# Antibody side chains against a Streptomyces nuclear transport factor 2 family protein

The target was a nuclear transport factor 2 family protein from an unclassified Streptomyces, possibly just one domain of it. The site was mostly helical, with contributions from strands and loops, and it mixed hydrophobic surface with several arginines.

Target sequence: MEPEQEHCGRRAHGDCWTGPRVVDYVDAFTRADPVALVNLLRADVEMEMAPIPAWFTGRRAVVGFLASRVLRRGLWRMVPTRANGQPALVVYKRTGDGRYEAYGVQVLTLIGTRITRITAFNDPSLVPMFGLALALAT

Starting antibody Fv: VH: EVQLVQSGAEVKKPGESLKISCKGSGYTFTKYWIGWVRQMPGKGLEWMGIINPGDSDTRYSPSFQGQVTISADKSISTAYLQWSSLKASDTAMYYCARAELFSFVLDFWGQGTLVTVSS VL: DIQMTQSPSSLSASVGDRVTITCRASQSIYDYLNWYQQKPGKAPKLLIYAADKLQSGVPSRFSGSGSGTDFTLTISSLQPEDFATYYCQQDLIFRYTFGQGTKVEVK

The predicted pose of the binder on its target:
Amino acid sequence: MEPEQEHCGRRAHGDCWTGPRVVDYVDAFTRADPVALVNLLRADVEMEMAPIPAWFTGRRAVVGFLASRVLRRGLWRMVPTRANGQPALVVYKRTGDGRYEAYGVQVLTLIGTRITRITAFNDPSLVPMFGLALALAT
Amino acid sequence: EVQLVQSGAEVKKPGESLKISCKGSGYTFTKYWIGWVRQMPGKGLEWMGIINPGDSDTRYSPSFQGQVTISADKSISTAYLQWSSLKASDTAMYYCARAELFSFVLDFWGQGTLVTVSS
Amino acid sequence: DIQMTQSPSSLSASVGDRVTITCRASQSIYDYLNWYQQKPGKAPKLLIYAADKLQSGVPSRFSGSGSGTDFTLTISSLQPEDFATYYCQQDLIFRYTFGQGTKVEVK
Repeated sequence: MEPEQEHCGRRAHGDCWTGPRVVDYVDAFTRADPVALVNLLRADVEMEMAPIPAWFTGRRAVVGFLASRVLRRGLWRMVPTRANGQPALVVYKRTGDGRYEAYGVQVLTLIGTRITRITAFNDPSLVPMFGLALALAT
Repeated sequence: EVQLVQSGAEVKKPGESLKISCKGSGYTFTKYWIGWVRQMPGKGLEWMGIINPGDSDTRYSPSFQGQVTISADKSISTAYLQWSSLKASDTAMYYCARAELFSFVLDFWGQGTLVTVSS
Repeated sequence: DIQMTQSPSSLSASVGDRVTITCRASQSIYDYLNWYQQKPGKAPKLLIYAADKLQSGVPSRFSGSGSGTDFTLTISSLQPEDFATYYCQQDLIFRYTFGQGTKVEVK
């Protein structure tokens, strides 16, 4: 995974990597709204967590995993970016003292208007490679 | 091979406490949620809540939040439904059912426990 | 909450009949729809999950169809053991709602 420092090169025809689906994904994820995620994912979506070969196949399993193990109100912050020409999200996790610390990066694969793959790199050391701090200011 | 065996019928008075059980066997207990479903006499099915026995993550239907306690003891593959103070309106059949950890489909059900609450 | 409405509430049928039961959700539930069979004094039994997938051990005369808001359970040729009450149920993320049931009775 190669980070891109390039921001959305806004074009009138929707070439922006931060399209409405990515914005909706960030909103659903950070608000802990799994039903909104069902709307954004293709029925055959896959989710993997590199480098550990753990993955989920199908929208039901992916959203079920996120809803049961990952999504908590106020736990996550995400900053949209790009990696390898794909939409990506730098992910921060809330700590016990209320600060948001780097957690990793997610890369989204879209076909049309639906997400078909979520690849999670749960390694905080990747975050500075995107030009972002290891902690967010509160 | 999969079995969910529930505790026997109960006859109780209003105000009494009660804890009924659901014991799973023939599968890996912590790989499935256990859900509880109420069926009042002559009525349909109502979901009450669900627990992941592996970490005790518990989710309640809004209608039952604060009315019952769902718990599990994974060391004996058993889930529980508990009332601190029964009401006559709690008279019903109570089923446990398992759901796959991430799909949530209720694929196997216990035989039911009839709870009768009357003066 | 998502309301699930079954139709009809009851029906009378003979062995060999094709039986169709419908279920309507008050909003889209995609394919998060299950069908159960319940005989008097017995626990519900899962027949169909994810709208159209047959549960293991369930006879192939049972089938499900639909997506979004409108769903159908079909029994292609009713057998004596199929006289029961049938429930649809949505399972869209931790909030299960059951239909009111459809009783299939001997004619």

Residues are numbered sequentially along each chain, not by an antibody scheme. Every structure was modeled, and every verdict on binding is a prediction from a computed score, not a measurement. At each step, a script made substitutions in the best design so far, called the template.

## CDR-L3 and the heavy-chain loops

Step 1 made heavy-chain Asn52Thr/light-chain Ile93Trp. Asn52 had no consistent target contact, while Ile93 lay against target Pro34, Val35, Val38 and Val63. The variant underperformed badly in silico and could not be placed reliably on the target. Tryptophan may have been too bulky for that hydrophobic patch, though the pairing left the cause open.

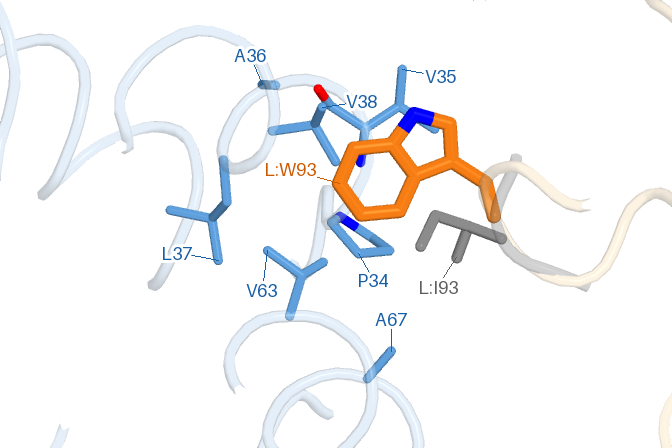
Light-chain Ile93Trp, overlaid on the template's pose near target Pro34, Val35, Val38 and Val63, with the old side chain gray, the new one orange and target residues blue. Here and below, any dashes link polar atoms that lie close in one sampled model; the description keeps to bonds found in a majority of the models.

Step 2 tried heavy-chain Arg59Tyr/light-chain Phe94Tyr. Phe94 rested on target Ala67 and Ser68, which the heavy-chain arginine only grazed. The predicted effect was strongly negative. No dependable complex emerged, so contacts could not show which tyrosine was responsible.

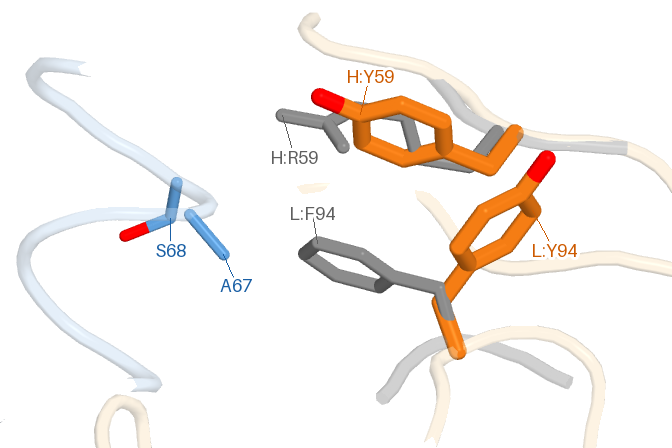
Light-chain Phe94Tyr/heavy-chain Arg59Tyr, overlaid on the template's pose beside target Ala67 and Ser68.

Step 3 introduced heavy-chain Trp33Gly/Ser103Gly. Trp33 brushed target Ser68, and Ser103 lay against target Arg60, with a backbone hydrogen bond between them. The pair was predicted to weaken binding greatly, and the binding geometry became uncertain. Glycine removes side-chain surface and frees the backbone, which may have loosened both loops.

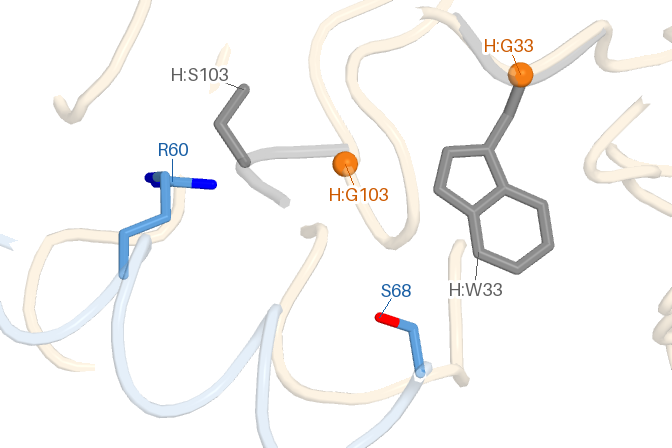
Heavy-chain Trp33Gly/Ser103Gly, superimposed on the template's pose with target Arg60 and Ser68.

## CDR-L1 and the surface around target Arg59 and Arg60

Step 4 made heavy-chain Arg59Glu/light-chain Asp31Glu. The heavy-chain arginine skimmed target Ala67 and Ser68, while Asp31 formed a salt bridge with the target's own Arg59. The variant was far inferior by the score and had no trustworthy placement. Glutamate's extra length may have disturbed the bridge, or the heavy-chain charge reversal may have done the damage.

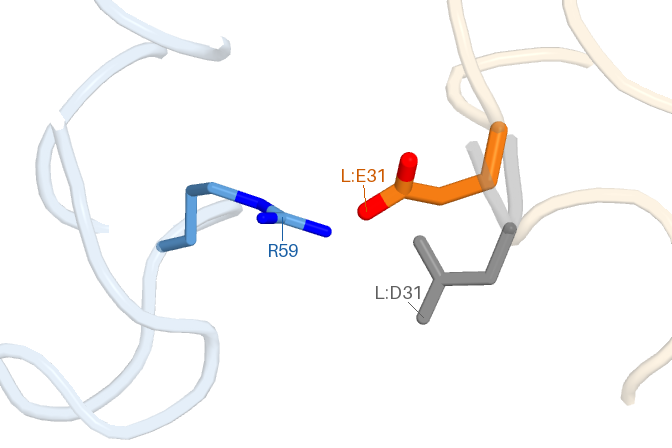
Light-chain Asp31Glu beside target Arg59.

Step 5 tested light-chain Tyr32Lys/Ile93Leu. Tyr32 contacted target Val38 and Arg60, and Ile93 covered the patch around target Val35. This design was predicted to bind much more weakly, with its orientation unresolved. Lysine replaced an aromatic ring with a positive charge near target Arg60, a plausible source of repulsion, although leucine's different branching could also have mattered.

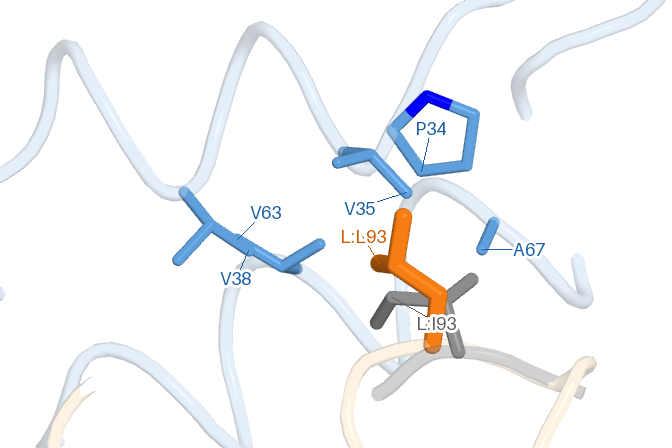
Light-chain Ile93Leu, overlaid on the template's pose among target Pro34, Val35, Val38 and Val63.

Step 6, still on the starting design, made heavy-chain Val105Ile/light-chain Tyr30His. Val105 only just reached target Arg60. Tyr30 lay against target Val38 and Asn39 and hydrogen-bonded to the latter. The variant outperformed the start in silico and became the template.

Ile105 now packed against target Arg60, probably because its extra carbon extended its reach. His30 kept the tyrosine's contacts and added target Arg59, while light-chain Ile93 lost target Val35. Either substitution could have supplied the gain.

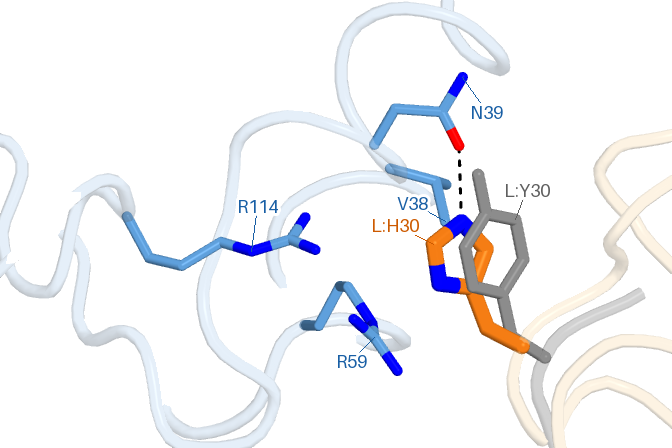
Light-chain Tyr30His with target Val38, Asn39, Arg59 and Arg114.

Step 7 tried heavy-chain Ile105Val/light-chain Asp91Asn. Both old residues met target Arg60, Ile105 through packing and Asp91 through a salt bridge. The substitutions were predicted to weaken binding sharply, and no reliable arrangement was found. Since valine had been compatible with the starting complex, suspicion fell mainly on asparagine, which has aspartate's shape without its charge.

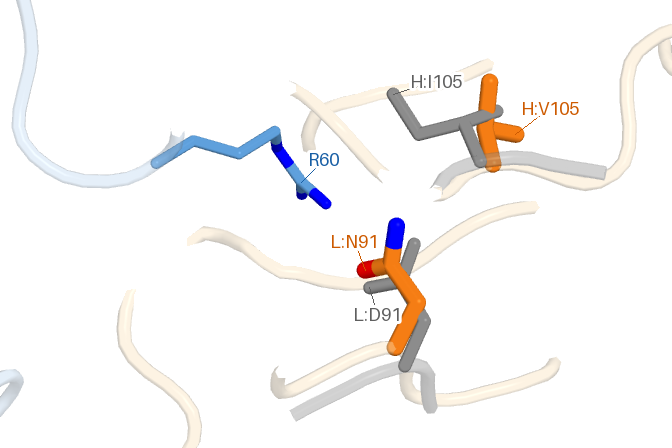
Light-chain Asp91Asn/heavy-chain Ile105Val, superimposed on the template's pose around target Arg60.

Step 8 introduced light-chain Tyr32His/Leu92Gln. Tyr32 sat against target Val38 and Arg60, and Leu92 against target Val35 and Val38. The predicted effect was large and negative, leaving the interface undefined. A smaller ring and a polar amide would probably have covered those valines less well.

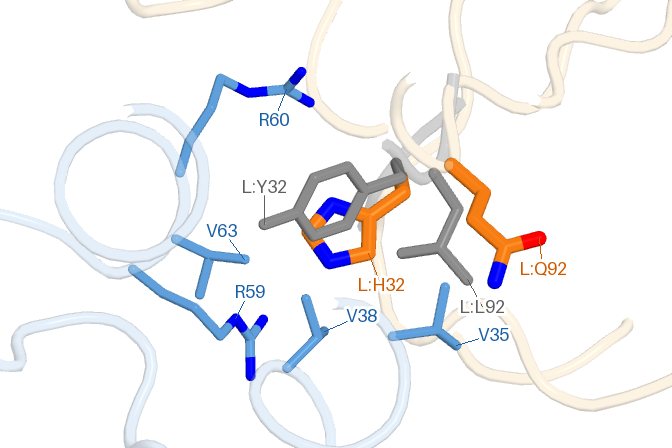
Light-chain Tyr32His/Leu92Gln, overlaid on the template's pose near target Val35, Val38 and Arg60.

## CDR-H2, CDR-H3 and their light-chain neighbors

Step 9 made heavy-chain Arg59Gln/Ile105Glu. In this template, heavy-chain Arg59 hydrogen-bonded to the backbone of target Ala67 and sat near the like-charged target Arg72. Ile105 leaned on target Arg60. The variant underperformed by a wide margin in silico and gave no credible complex. Both changes looked reasonable on charge alone, but the hydrogen bond and nonpolar packing may have been worth more.

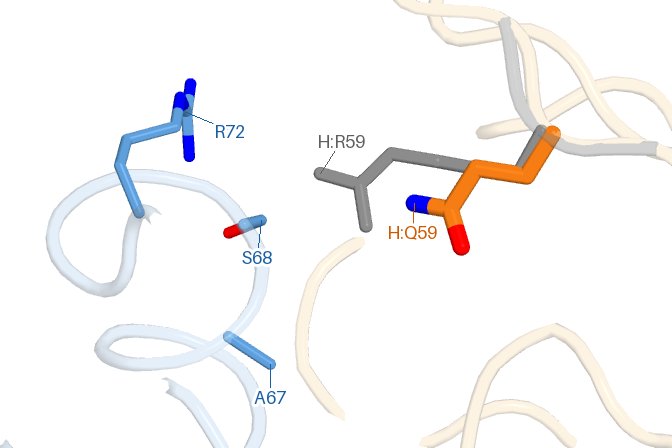
Heavy-chain Arg59Gln, overlaid on the template's pose beside target Ala67, Ser68 and Arg72.

Step 10 tested heavy-chain Phe102Trp/light-chain Phe94Leu. Phe102 nestled among target Phe56, Gly64, Phe65 and Arg69, while Phe94 covered target Ala67 and Ser68. By the score the result was far inferior, and its placement was uncertain. A glycine in a helix leaves room for a ring to lie close, but tryptophan may have exceeded the room at target Gly64. The leucine's share was unknown.

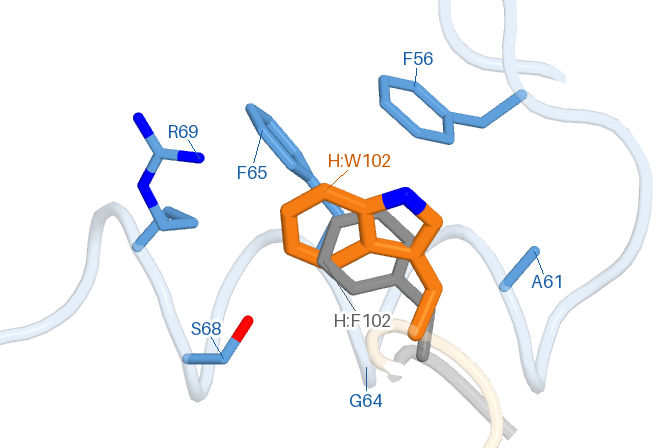
Heavy-chain Phe102Trp among target Phe56, Gly64, Phe65 and Arg69.

Step 11 tried light-chain His30Thr/Tyr32Gln. His30 touched target Val38, Asn39 and Arg59, hydrogen-bonding to Asn39, and Tyr32 touched target Val38 and Arg60. The antibody was predicted to bind far more weakly, without a settled orientation. Removing both rings likely stripped CDR-L1 of packing surface, and threonine may have been too short to reach target Asn39.

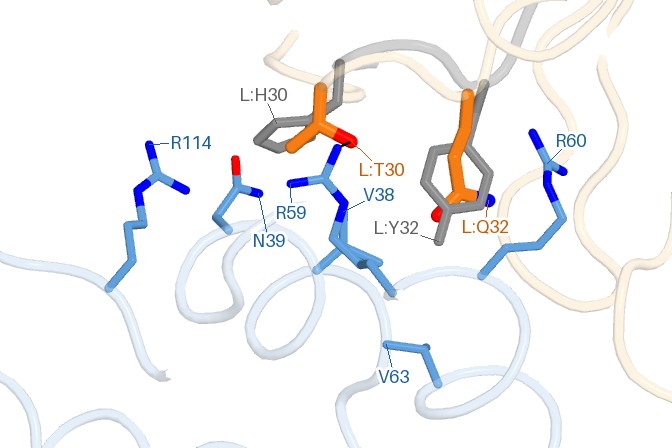
Light-chain His30Thr/Tyr32Gln with target Val38, Asn39, Arg59 and Arg60.

Step 12 made heavy-chain Phe102Tyr/light-chain Ile93Pro. Phe102 lay among target Phe56, Gly64, Phe65 and Arg69, and Ile93 contacted target Pro34, Val38 and Val63. The predicted effect was strongly positive, and this variant became the template.

Tyr102 preserved the ring's contacts, added target Ser68 and hydrogen-bonded to target Arg69. Pro93 touched only target Pro34. Elsewhere, heavy-chain Trp33 gained a hydrogen bond to target Ser68, and heavy-chain Asp55 and Asp57 formed salt bridges with target Arg72. The new hydroxyl, a stiffer CDR-L3 or both may have seated the heavy chain better.

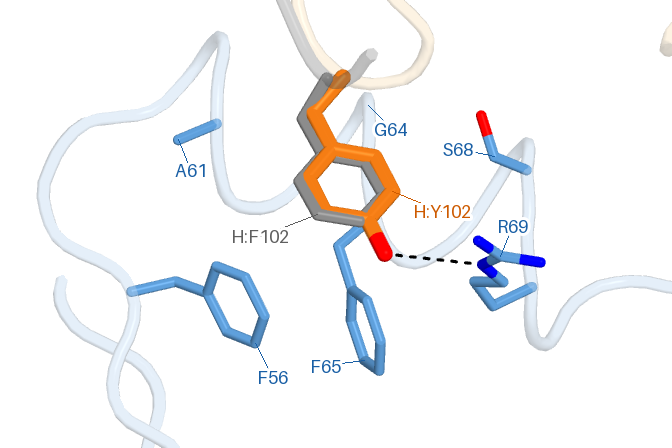
Heavy-chain Phe102Tyr among target Phe56, Gly64, Phe65, Ser68 and Arg69.

## The light-chain loops and the interface rim

Step 13 introduced light-chain His30Tyr/Phe94Ile. His30 contacted target Val38 and Arg59 and hydrogen-bonded to target Asn39, while Phe94 touched target Pro34 and Ala67. Predicted binding was essentially unchanged, so the template stayed.

Tyr30 reproduced the histidine's contacts, and Ile94 kept only target Ala67. Among other shifts, heavy-chain Arg59 gained a hydrogen bond to the target backbone and heavy-chain Trp33 lost its bond to target Ser68. Gains and losses may have canceled.

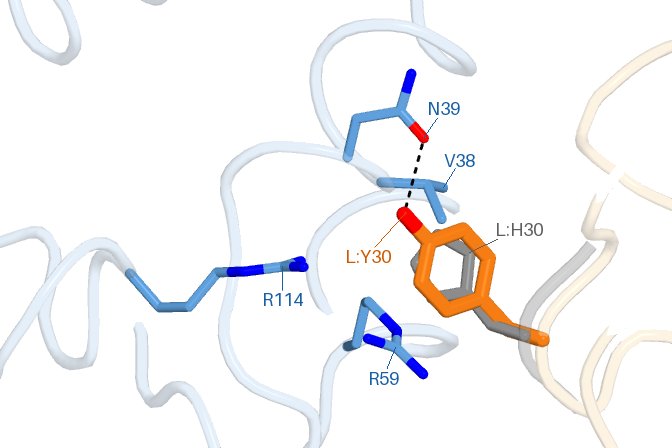
Light-chain His30Tyr with target Val38, Asn39, Arg59 and Arg114.

Step 14 tested heavy-chain Asn52Tyr/light-chain Asp91Ser. Asn52 grazed target Ser68, and Asp91 held its salt bridge to target Arg60. This variant underperformed the template in silico.

Tyr52 only brushed target Arg69, and Ser91 scarcely reached target Arg60. Light-chain Asp31 picked up a salt bridge to that arginine, but heavy-chain Trp33, Leu101 and Tyr102 lost hydrogen bonds to the target. Together with step 7, this suggested that the charge at light-chain position 91 mattered, though neither step isolated it.

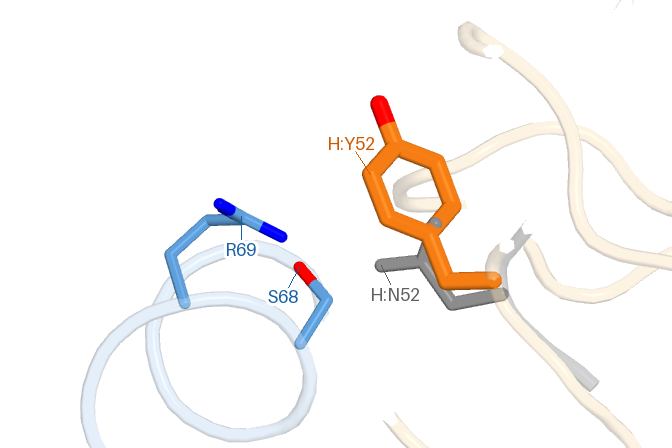
Heavy-chain Asn52Tyr beside target Ser68 and Arg69.

Step 15 made light-chain His30Gln/Leu92Ile. His30 met target Val38, Asn39 and Arg59, and Leu92 rested on target Val35 and Val38. The design was predicted to bind more tightly and became the template.

Gln30 kept the histidine's contacts and added a hydrogen bond to target Arg114, while Ile92 extended its packing to target Pro34. Light-chain Ile2 and Ser28 and heavy-chain Arg59 also gained contacts, although heavy-chain Trp33 and Leu101 lost hydrogen bonds and Asp55 its salt bridge. A flexible amide and broader hydrophobic coverage may together have outweighed those losses.

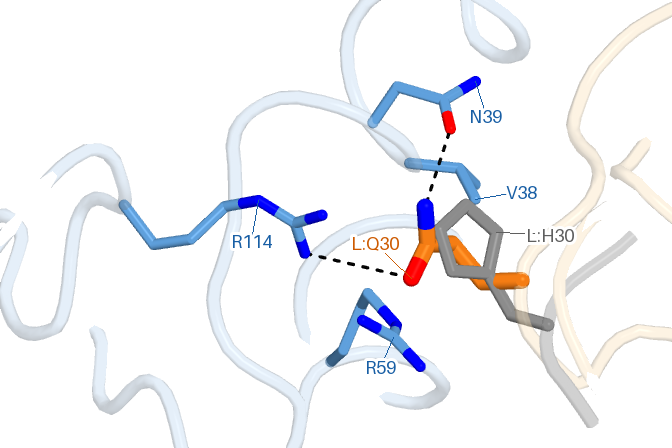
Light-chain His30Gln with target Val38, Asn39, Arg59 and Arg114.

Step 16 tried light-chain Tyr32Phe/Pro93Ile. Tyr32 lay against target Val38, Arg59 and Arg60 and hydrogen-bonded to the backbone of those arginines. Pro93 by now touched target Val63 and Ala67. The variant was inferior by the score and was dropped.

Phe32 retained the packing but, lacking a hydroxyl, lost the hydrogen bonds. Ile93 contacted target Pro34 and Ala67. The missing bonds offered a likely explanation, though losing proline's rigidity could have contributed.

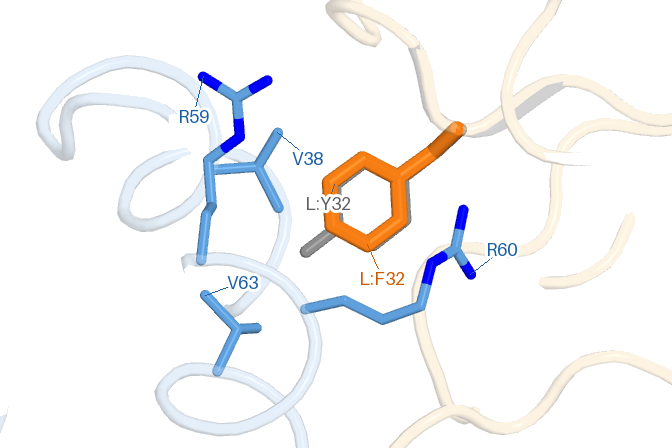
Light-chain Tyr32Phe with target Val38, Arg59, Arg60 and Val63.

## The whole interface

The best design came from step 15 and was far superior to the start by the score, with a confidently modeled interface. It carried heavy-chain Phe102Tyr/Val105Ile and light-chain Tyr30Gln/Leu92Ile/Ile93Pro.

Its sequence: VH: EVQLVQSGAEVKKPGESLKISCKGSGYTFTKYWIGWVRQMPGKGLEWMGIINPGDSDTRYSPSFQGQVTISADKSISTAYLQWSSLKASDTAMYYCARAELYSFILDFWGQGTLVTVSS VL: DIQMTQSPSSLSASVGDRVTITCRASQSIQDYLNWYQQKPGKAPKLLIYAADKLQSGVPSRFSGSGSGTDFTLTISSLQPEDFATYYCQQDIPFRYTFGQGTKVEVK

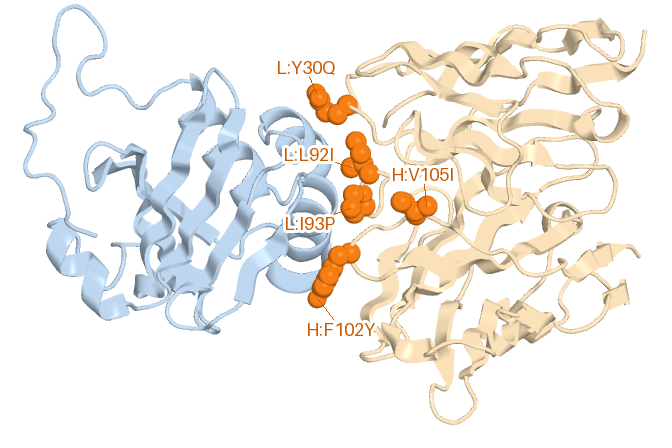
The whole final complex, with the target pale blue, the binder pale orange and the side chains that differ from the start as orange spheres.

Because substitutions always came in pairs, preferences at single positions remained inferences. Around target Arg59 and Arg60, the predictions favored aspartates at light-chain 31 and 91 for salt bridges, and tyrosine at light-chain 32 for both packing and hydrogen bonding. Heavy-chain Ser103 and nonpolar Ile105 completed the contact with target Arg60.

Over target Pro34, Val35, Val38 and Val63, they favored compact hydrophobic residues, namely light-chain Ile92 and Pro93. Light-chain 30 suited a side chain able to hydrogen-bond to target Asn39, with glutamine also reaching target Arg114.

Beside target Phe56 and Gly64, they favored a single aromatic ring at heavy-chain 102. The best design had tyrosine there, although its hydrogen bond to target Arg69 did not persist. Heavy-chain Phe104 and a hydrophobic residue at light-chain 94 covered the adjoining helix surface, and heavy-chain Asp57 paired with target Arg72.

The predictions disfavored designs with tryptophan at light-chain 93 or heavy-chain 102, glycines at heavy-chain 33 and 103, polar residues at light-chain 92 or heavy-chain 105, a neutral residue at light-chain 91, or any tested replacement of light-chain Tyr32.